# Fitting a helical minibinder to an HxlR family regulator

Charged side chains are difficult to bind, because a partner that displaces their water must offer something in return. The site considered here, on a bacterial HxlR family transcriptional regulator, posed this problem: its arginines, lysine and acidic residues lay among tyrosines and prolines, on a surface built from helices, strands and loops.

Target sequence: MPKSYSCPVELTVDVVGGRWRTVLLAHLKEGVHRYGELRRLTPGISEKMLSQRLRELEADGLISRKDLGTVPPHVEYDLTDEGRSLTPVLQALYDWGVARAERTGVSIDVP

Starting binder, 69 residues: SLFEEFLDELFNENGSYEETKDRLEDILDYLATQADEAEKKGLDPKPLWDAFDGFAALLRAMIEAHAKQ

Folding the sequences together gives this model.
Amino acid sequence: MPKSYSCPVELTVDVVGGRWRTVLLAHLKEGVHRYGELRRLTPGISEKMLSQRLRELEADGLISRKDLGTVPPHVEYDLTDEGRSLTPVLQALYDWGVARAERTGVSIDVP
Amino acid sequence: SLFEEFLDELFNENGSYEETKDRLEDILDYLATQADEAEKKGLDPKPLWDAFDGFAALLRAMIEAHAKQ
């Protein structure tokens, strides 16, 4: 991927854009989640796609993986400090989406 | 069916559907984590992804069978 951008928004979209990465970040803004909970909160995502998106977000330094050390393994995902810096952006996306759904009559099944 | 009997036998200690579903989801996350660690160590992650795919198929089949009840 090219390392230069013509617009800062293009950088932001490369990092957090796409249907699943943005939605996963939005859920993690609301709290710590396990893989299974994220799977249930994102209907339509395949199991492998969910795993891949989580690894991408972790590799980009936006989320952290915490292994609680149990048997069987129990892993929790949370935003890093950098991931939390996206909170105003994620909140703005959420608020705009709510307002648009109201204007257009689109149904949103809010968790 | 034999498939449903097999699932019951594997998870009979805590036979609830929700508990079994939670365990399968945890197994998927574990396998994906191990595949990632294997790749970082220069090991072949393919067997772990193959196991992941098998358990994902099992999870989907279990959910589908439960929904028919």

All structures were models, and computation rather than experiment decided whether a change strengthened, weakened or maintained binding. Each variant was made from and compared with the parent, meaning the best design up to that point. Changes always refer to the binder, which initially met the target through its helices 2 and 3.

## Helix 2 and the surface around the target's Tyr35

E25L/D36W was predicted to destabilize the complex. In the parent, the binder's Glu25 lay against the target's Tyr35, Gly36 and Arg39 and formed salt bridges with Arg39 and Arg40. Farther along helix 2, Asp36 touched the target's Arg55. Both changes put hydrophobic groups beside arginines, a possible cost, but the variant could not be placed reliably on the target.

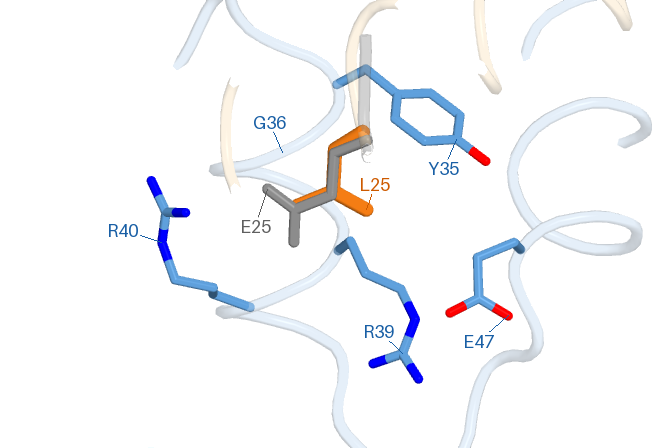
E25L is shown with the old side chain in gray, the new one in orange, and the target's Tyr35, Gly36, Arg39, Arg40 and Glu47 in blue. Only one of the repeated predictions is pictured each time, with dashes for its possible hydrogen bonds; the text follows the consensus of the predictions, so the two can differ.

E9I/E25Y/T33V left predicted affinity essentially unchanged. The binder's Tyr25 covered the same target patch as glutamate, without the salt bridges. Ile9 brought helix 1 to the target's Pro72, and Val33 rested on Arg65 as threonine had. Meanwhile, the binder's Leu28, Phe52 and Ala56 each lost some packing, so gains and losses may have cancelled. The parent was retained.

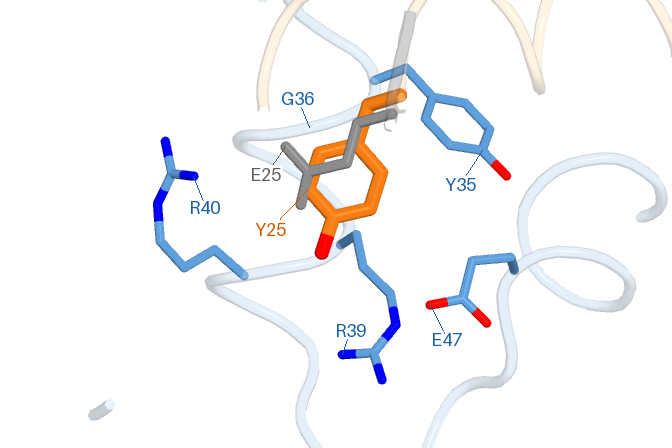
E25Y is shown near the target's Tyr35, Gly36, Arg39, Arg40 and Glu47.

E25S/R60Y was computed to be unfavorable. Serine offered neither the reach nor the charge of Glu25, while tyrosine in helix 3 could not reproduce the salt bridge from the binder's Arg60 to the target's Glu47. Either loss might have mattered; no dependable binding arrangement emerged.

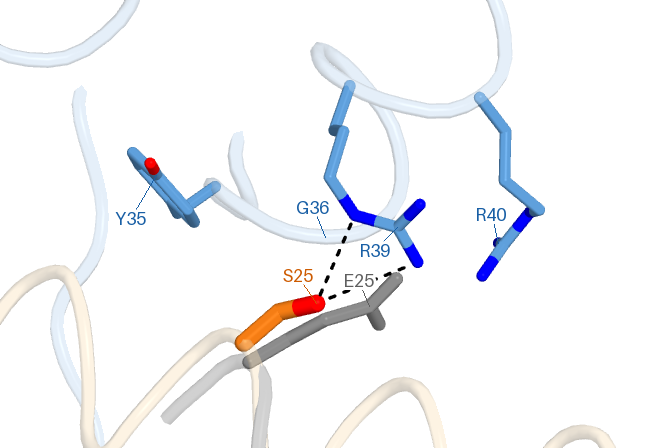
E25S is shown with the target's Tyr35, Gly36, Arg39 and Arg40.

E19D/Y30E/F52Y was inferior by the score, and its position on the target was uncertain. The binder's Glu19 had made no steady contact, but Tyr30 had rested on the target's Pro73, and Phe52 on Glu47, Lys48 and Ser51. Losing a ring against proline and adding a hydroxyl to a packed phenylalanine were both plausible costs.

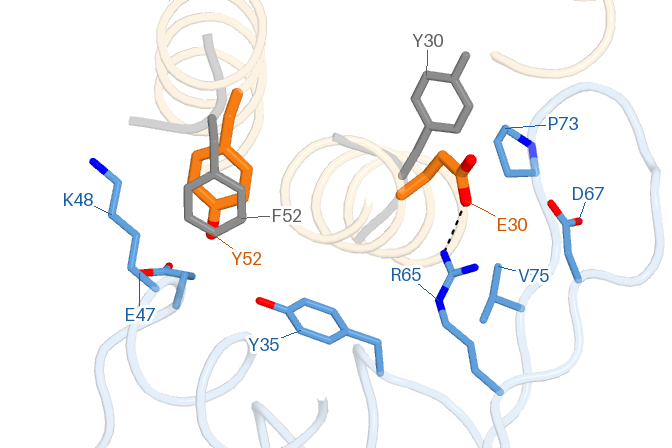
F52Y and Y30E are shown among target residues including Glu47, Lys48, Arg65 and Pro73.

With E25W/D29E, predicted affinity fell. The binder's Asp29 had fitted against the target's Tyr35 and Tyr77, hydrogen bonding to the latter. Glutamate preserved the charge but lengthened the side chain, while tryptophan put a bulky double ring at position 25. Crowding was conceivable, although the model was too uncertain to show it.

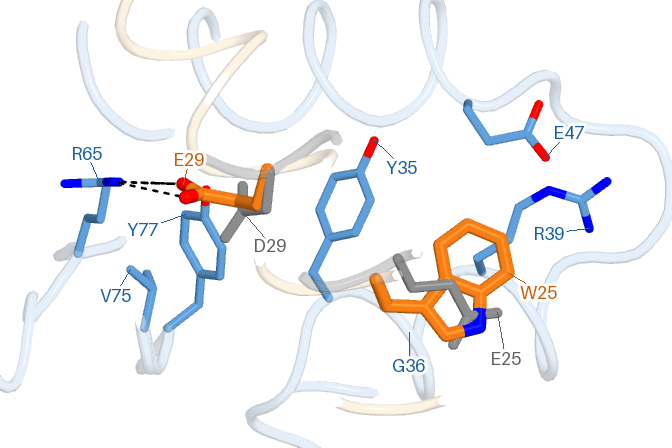
E25W and D29E are shown near the target's Tyr35, Gly36, Arg39 and Tyr77.

K21E/E25Y was predicted to stabilize the complex greatly. The binder's Lys21 had placed a positive charge near the target's Arg40, and glutamate turned this repulsion into a salt bridge. Tyr25 again lay over the target's Tyr35, Gly36 and Arg39. Elsewhere, the binder's Glu19 paired with the target's Arg34, and Asp26 gained contact with Pro73 and a hydrogen bond to the Val75 backbone, although Leu59 of helix 3 left the target's Arg39.

Because E25Y had appeared earlier without a net gain, the charge reversal was an attractive explanation, but neither change was tested alone. This variant became the parent.

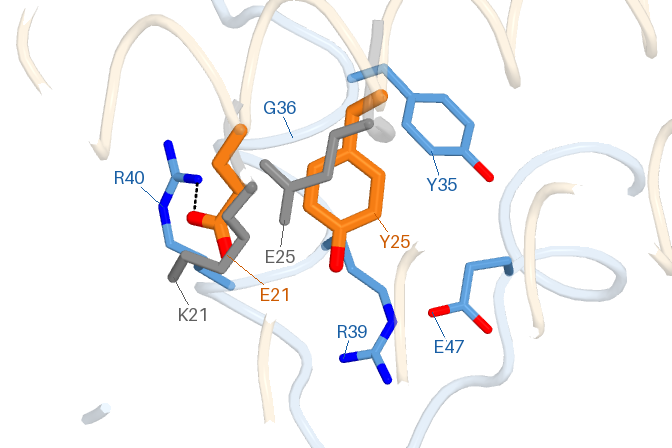
E25Y and K21E are shown with the target's Tyr35, Gly36, Arg39, Arg40 and Glu47.

## Helix 3 and the target's Glu47 and Lys48

W49T/R60K was computed to be strongly unfavorable. The binder's Trp49 had packed against the target's Lys48, and Arg60 had paired with Glu47. Neither replacement kept a steady contact, and the binder's Asp26 lost its backbone hydrogen bond. Threonine presumably offered too little surface for the lysine's hydrocarbon chain, while lysine at 60 had arginine's charge without its broad hydrogen-bonding group.

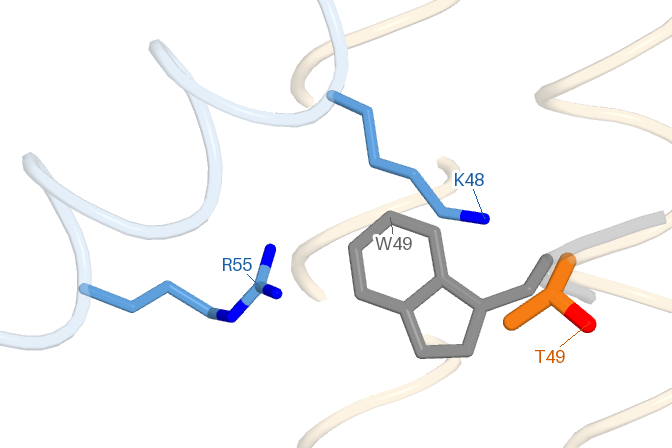
W49T is shown with the target's Lys48 and Arg55.

## The acidic residues of helix 2 and their neighbors

Predicted affinity fell sharply with E19L/D22M. Leucine gave up the salt bridge from the binder's Glu19 to the target's Arg34. Met22 touched the target's Gly36 and Arg40 but could not replace the ion pair between Asp22 and Arg40. The binder's Asp26 and Asp29 also lost polar links, to the target's Val75 and Arg65 respectively. Relieving the repulsion between Asp22 and the target's Glu37 was apparently poor compensation.

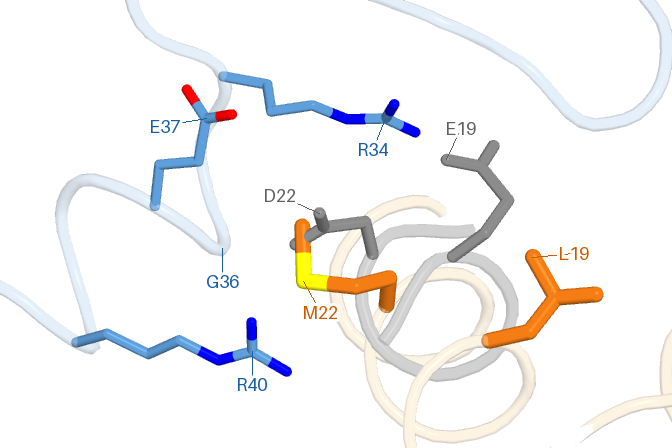
D22M and E19L are shown beside the target's Arg34, Gly36, Glu37 and Arg40.

E19S/L28F/D36E was far inferior by the score. It removed the acid facing the target's Arg34, enlarged the binder's Leu28 where it met Tyr35 and Glu47, and lengthened the acid beside Arg55. Without a reliable model of the complex, these effects could not be separated.

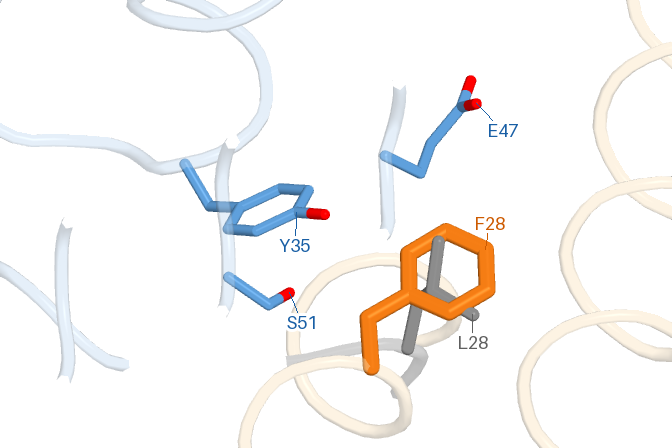
L28F is shown near the target's Tyr35, Glu47 and Ser51.

E19Y/L28Y was predicted to destabilize the complex severely, and it too yielded no trustworthy placement. Tyrosine at 19 could not form a salt bridge with the target's Arg34, and at 28 it may have been too large for the space by the target's Tyr35 and Glu47.

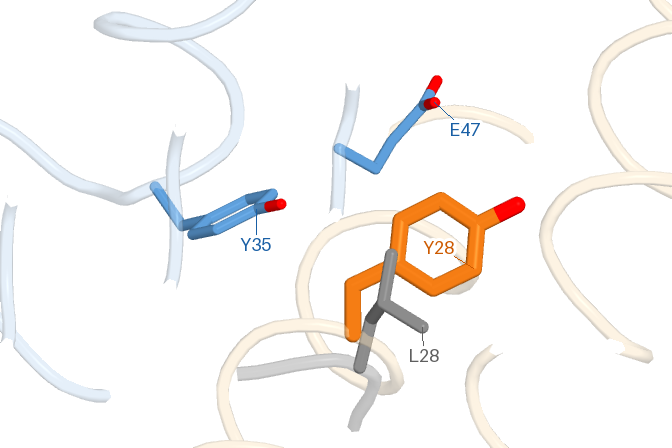
L28Y is shown beside the target's Tyr35 and Glu47.

D26L/D29Y was computed to be highly unfavorable. In the parent, the binder's Asp26 paired with the target's Arg34, lay against Pro73 and His74, and accepted a hydrogen bond from the Val75 backbone. Asp29 linked the target's Arg65 and Tyr77. The variant's placement was unresolved, but removing these carboxylates probably left polar target groups without partners.

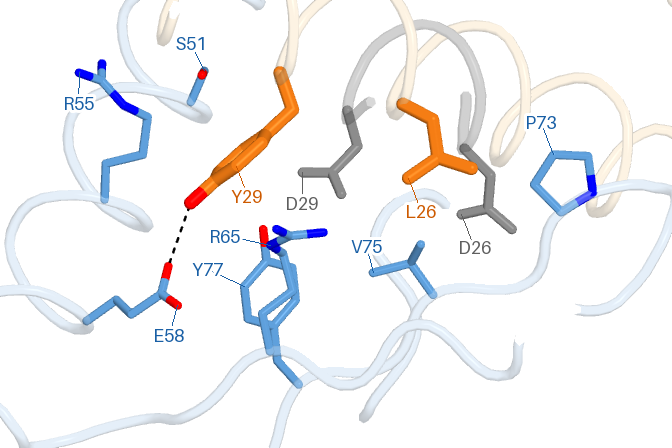
D29Y and D26L are shown among target residues including Arg65, Pro73, Val75 and Tyr77.

For F6W/L28F, predicted affinity dropped steeply. Trp6 reached from helix 1 to the target's Pro72 and Pro73, where phenylalanine had made no steady contact. Phe28 kept leucine's target neighbors, Tyr35 and Glu47, and helix 2 gained further packing. However, the binder's Phe52 left the target's Ser51, and Arg60 lost its salt bridge to Glu47. The larger residue at 28 may have disturbed helix 3, a reading consistent with the earlier variants carrying a ring there.

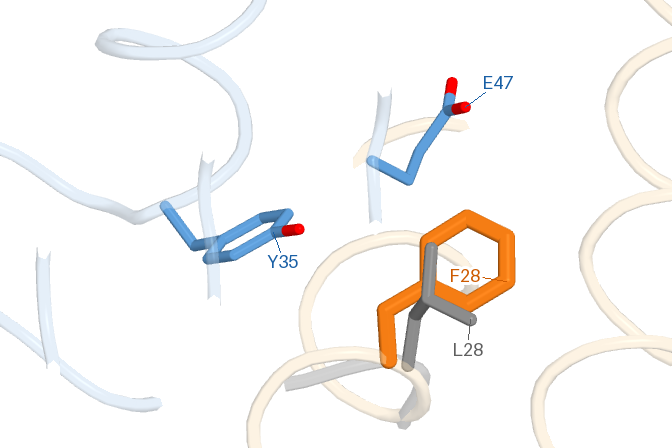
L28F is shown against the target's Tyr35 and Glu47.

E21D/D36L/E39G was markedly inferior by the score, with no well-defined complex. Aspartate shortened the side chain that reached the target's Arg40, and leucine removed the charge near Arg55. The binder's Glu39 had no steady target contact, but glycine there could have weakened helix 2 itself.

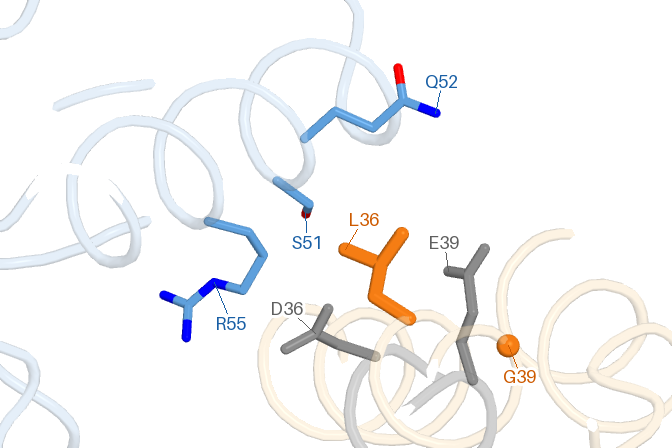
D36L and E39G are shown near the target's Ser51, Gln52 and Arg55.

E21I/D29K/F52Y was predicted to be strongly destabilizing. Isoleucine removed an acid facing the target's Arg40, lysine put positive charge where the binder's Asp29 had paired with Arg65, and the packed Phe52 again gained a hydroxyl. Electrostatic mismatch was a reasonable inference, though the variant could not be positioned with confidence.

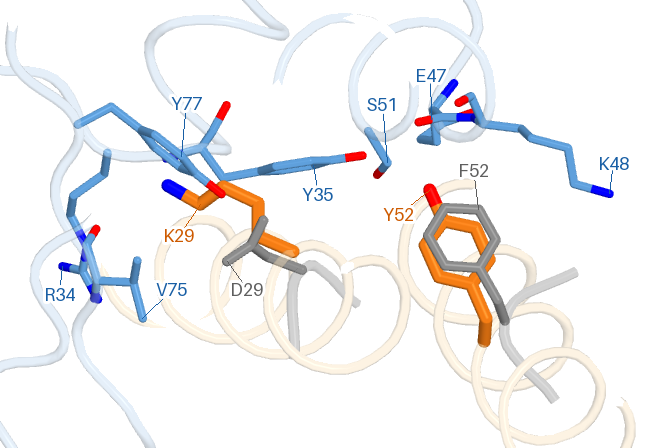
D29K and F52Y, with the variant laid onto the parent's pose, are shown among target residues including Tyr35, Glu47, Lys48 and Tyr77.

D22Y/D36S lowered predicted affinity greatly. The binder's Tyr22 spread over the target's Gly36, Glu37 and Arg40, but a hydrogen bond to Arg40 replaced the salt bridge. Ser36 only grazed the target's Arg55. The binder's Arg23 also left the target's Pro72, and Asp26 lost its bond to Val75. As with methionine, extra surface at 22 seemed an inadequate substitute for charge.

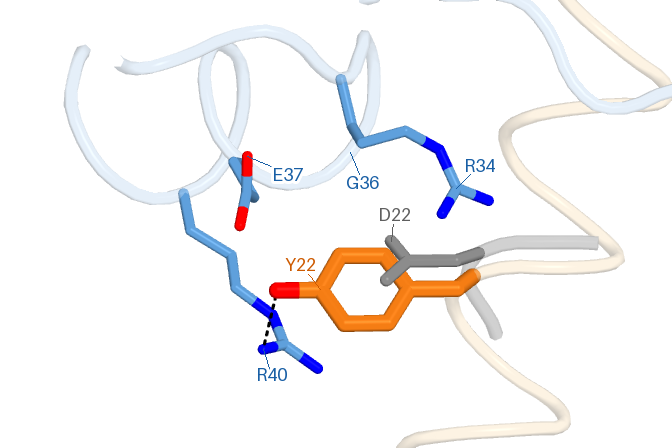
D22Y is shown with the target's Arg34, Gly36, Glu37 and Arg40.

## The target's strands and proline loop

F6L/T33K was computed to be unfavorable. Leu6 made no steady target contact, while Lys33 kept threonine's packing on the target's Arg65 and added a salt bridge to Glu58. Against this, the binder lost the links from Glu19 to the target's Arg34, Asp26 to Val75, and Phe52 to Ser51. The new ion pair may have come at the expense of the overall fit.

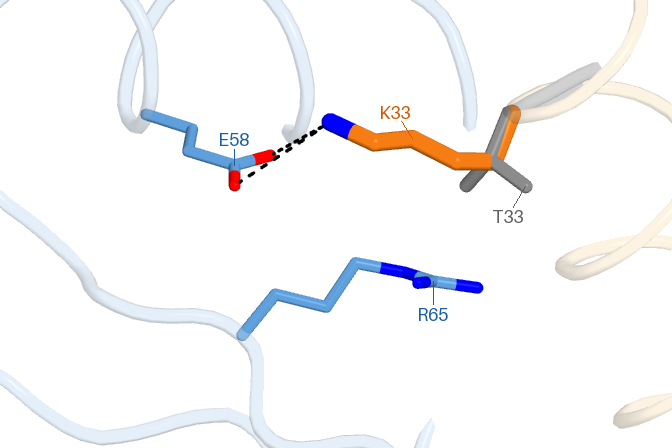
T33K is shown with the target's Glu58 and Arg65.

R23E/T33V was superior by the score and became the parent. The binder's Glu23 touched the target's Pro72, as arginine had. Val33 packed against both Arg55 and Arg65 of the target, and Asp26 settled against Val75. Valine plausibly suited the hydrocarbon portions of the arginines, and the charge reversal may have suited a basic surface. T33V had also occurred in the earlier neutral variant, however, so its own contribution remained uncertain.

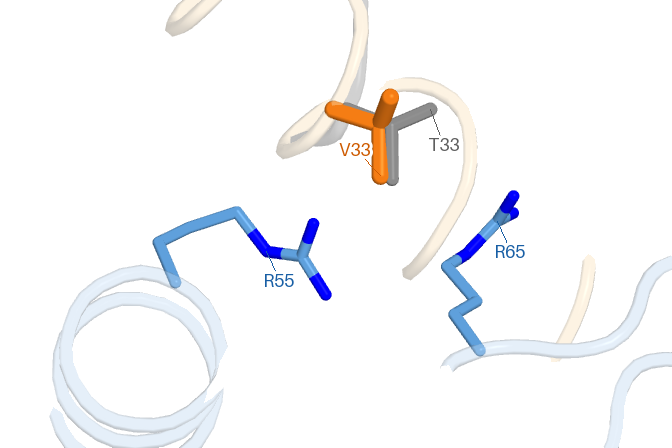
T33V is shown beside the target's Arg55 and Arg65.

With E9I/E23Q/Y30K, predicted affinity rose. The binder's Tyr30 had by then retained only a marginal contact with the target's Arg65, whereas Lys30 formed a salt bridge with Asp67 and lay against Val75. Ile9 reached the target's Pro73, and Gln23 touched both Pro72 and Pro73, although the binder's Leu28 lost contact with the target's Tyr35. The new ion pair and fuller cover of the prolines could both have helped, and all three changes were kept.

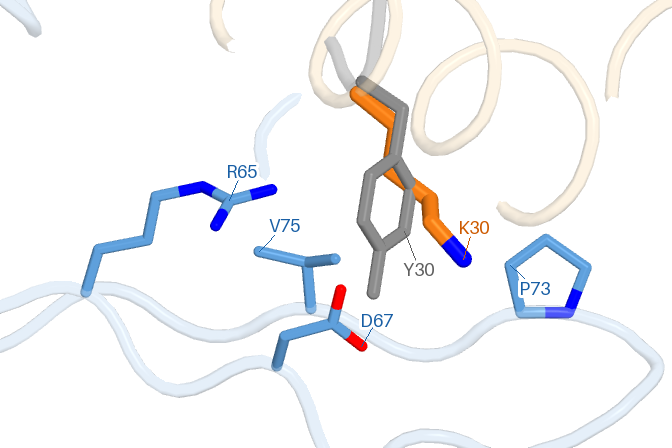
Y30K is shown with the target's Arg65, Asp67, Pro73 and Val75.

## The complete interface

The best design overall carried E9I/K21E/R23Q/E25Y/Y30K/T33V. It was far superior to the starting binder by the score, and its interface was modelled with confidence.

Final sequence: SLFEEFLDILFNENGSYEETEDQLYDILDKLAVQADEAEKKGLDPKPLWDAFDGFAALLRAMIEAHAKQ

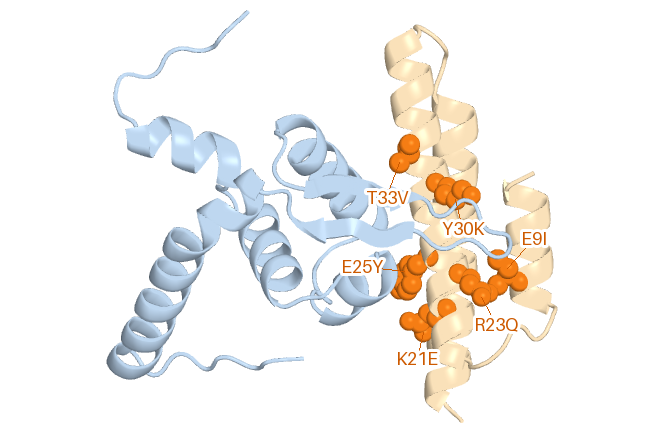
The whole final complex is shown with the target in pale blue, the binder in pale orange, and side chains that differ from the start as orange spheres.

Since changes always came in groups, preferences at single positions remained inferences. The predictions favored a helix 2 with acids matched to the target's arginines: Glu18, Glu21 and Asp22 at Arg40, Asp26 at Arg34 and the Val75 backbone, Asp29 at Arg65 and Tyr77, and Asp36 near Arg55. Positive charge belonged opposite the target's acids, with Lys30 at Asp67 and Arg60 at Glu47.

The favored packing residues were Tyr25 over the target's Tyr35, Gly36 and Arg39, Leu28 at Glu47, and a compact Val33 at Arg65. The binder's Ile9, Gln23 and Ile27 covered the proline loop, while Trp49 and Phe52 supplied aromatic surfaces for the target's Lys48.

The predictions argued against positive charge at binder positions 21 and 29, rings at 28, a hydroxyl on Phe52, and smaller residues at 49 and 60. They also disfavored removing the acids at 19, 22, 26, 29 and 36, or accepting new contacts at the price of established salt bridges and the hydrogen bond to the target's Val75 backbone.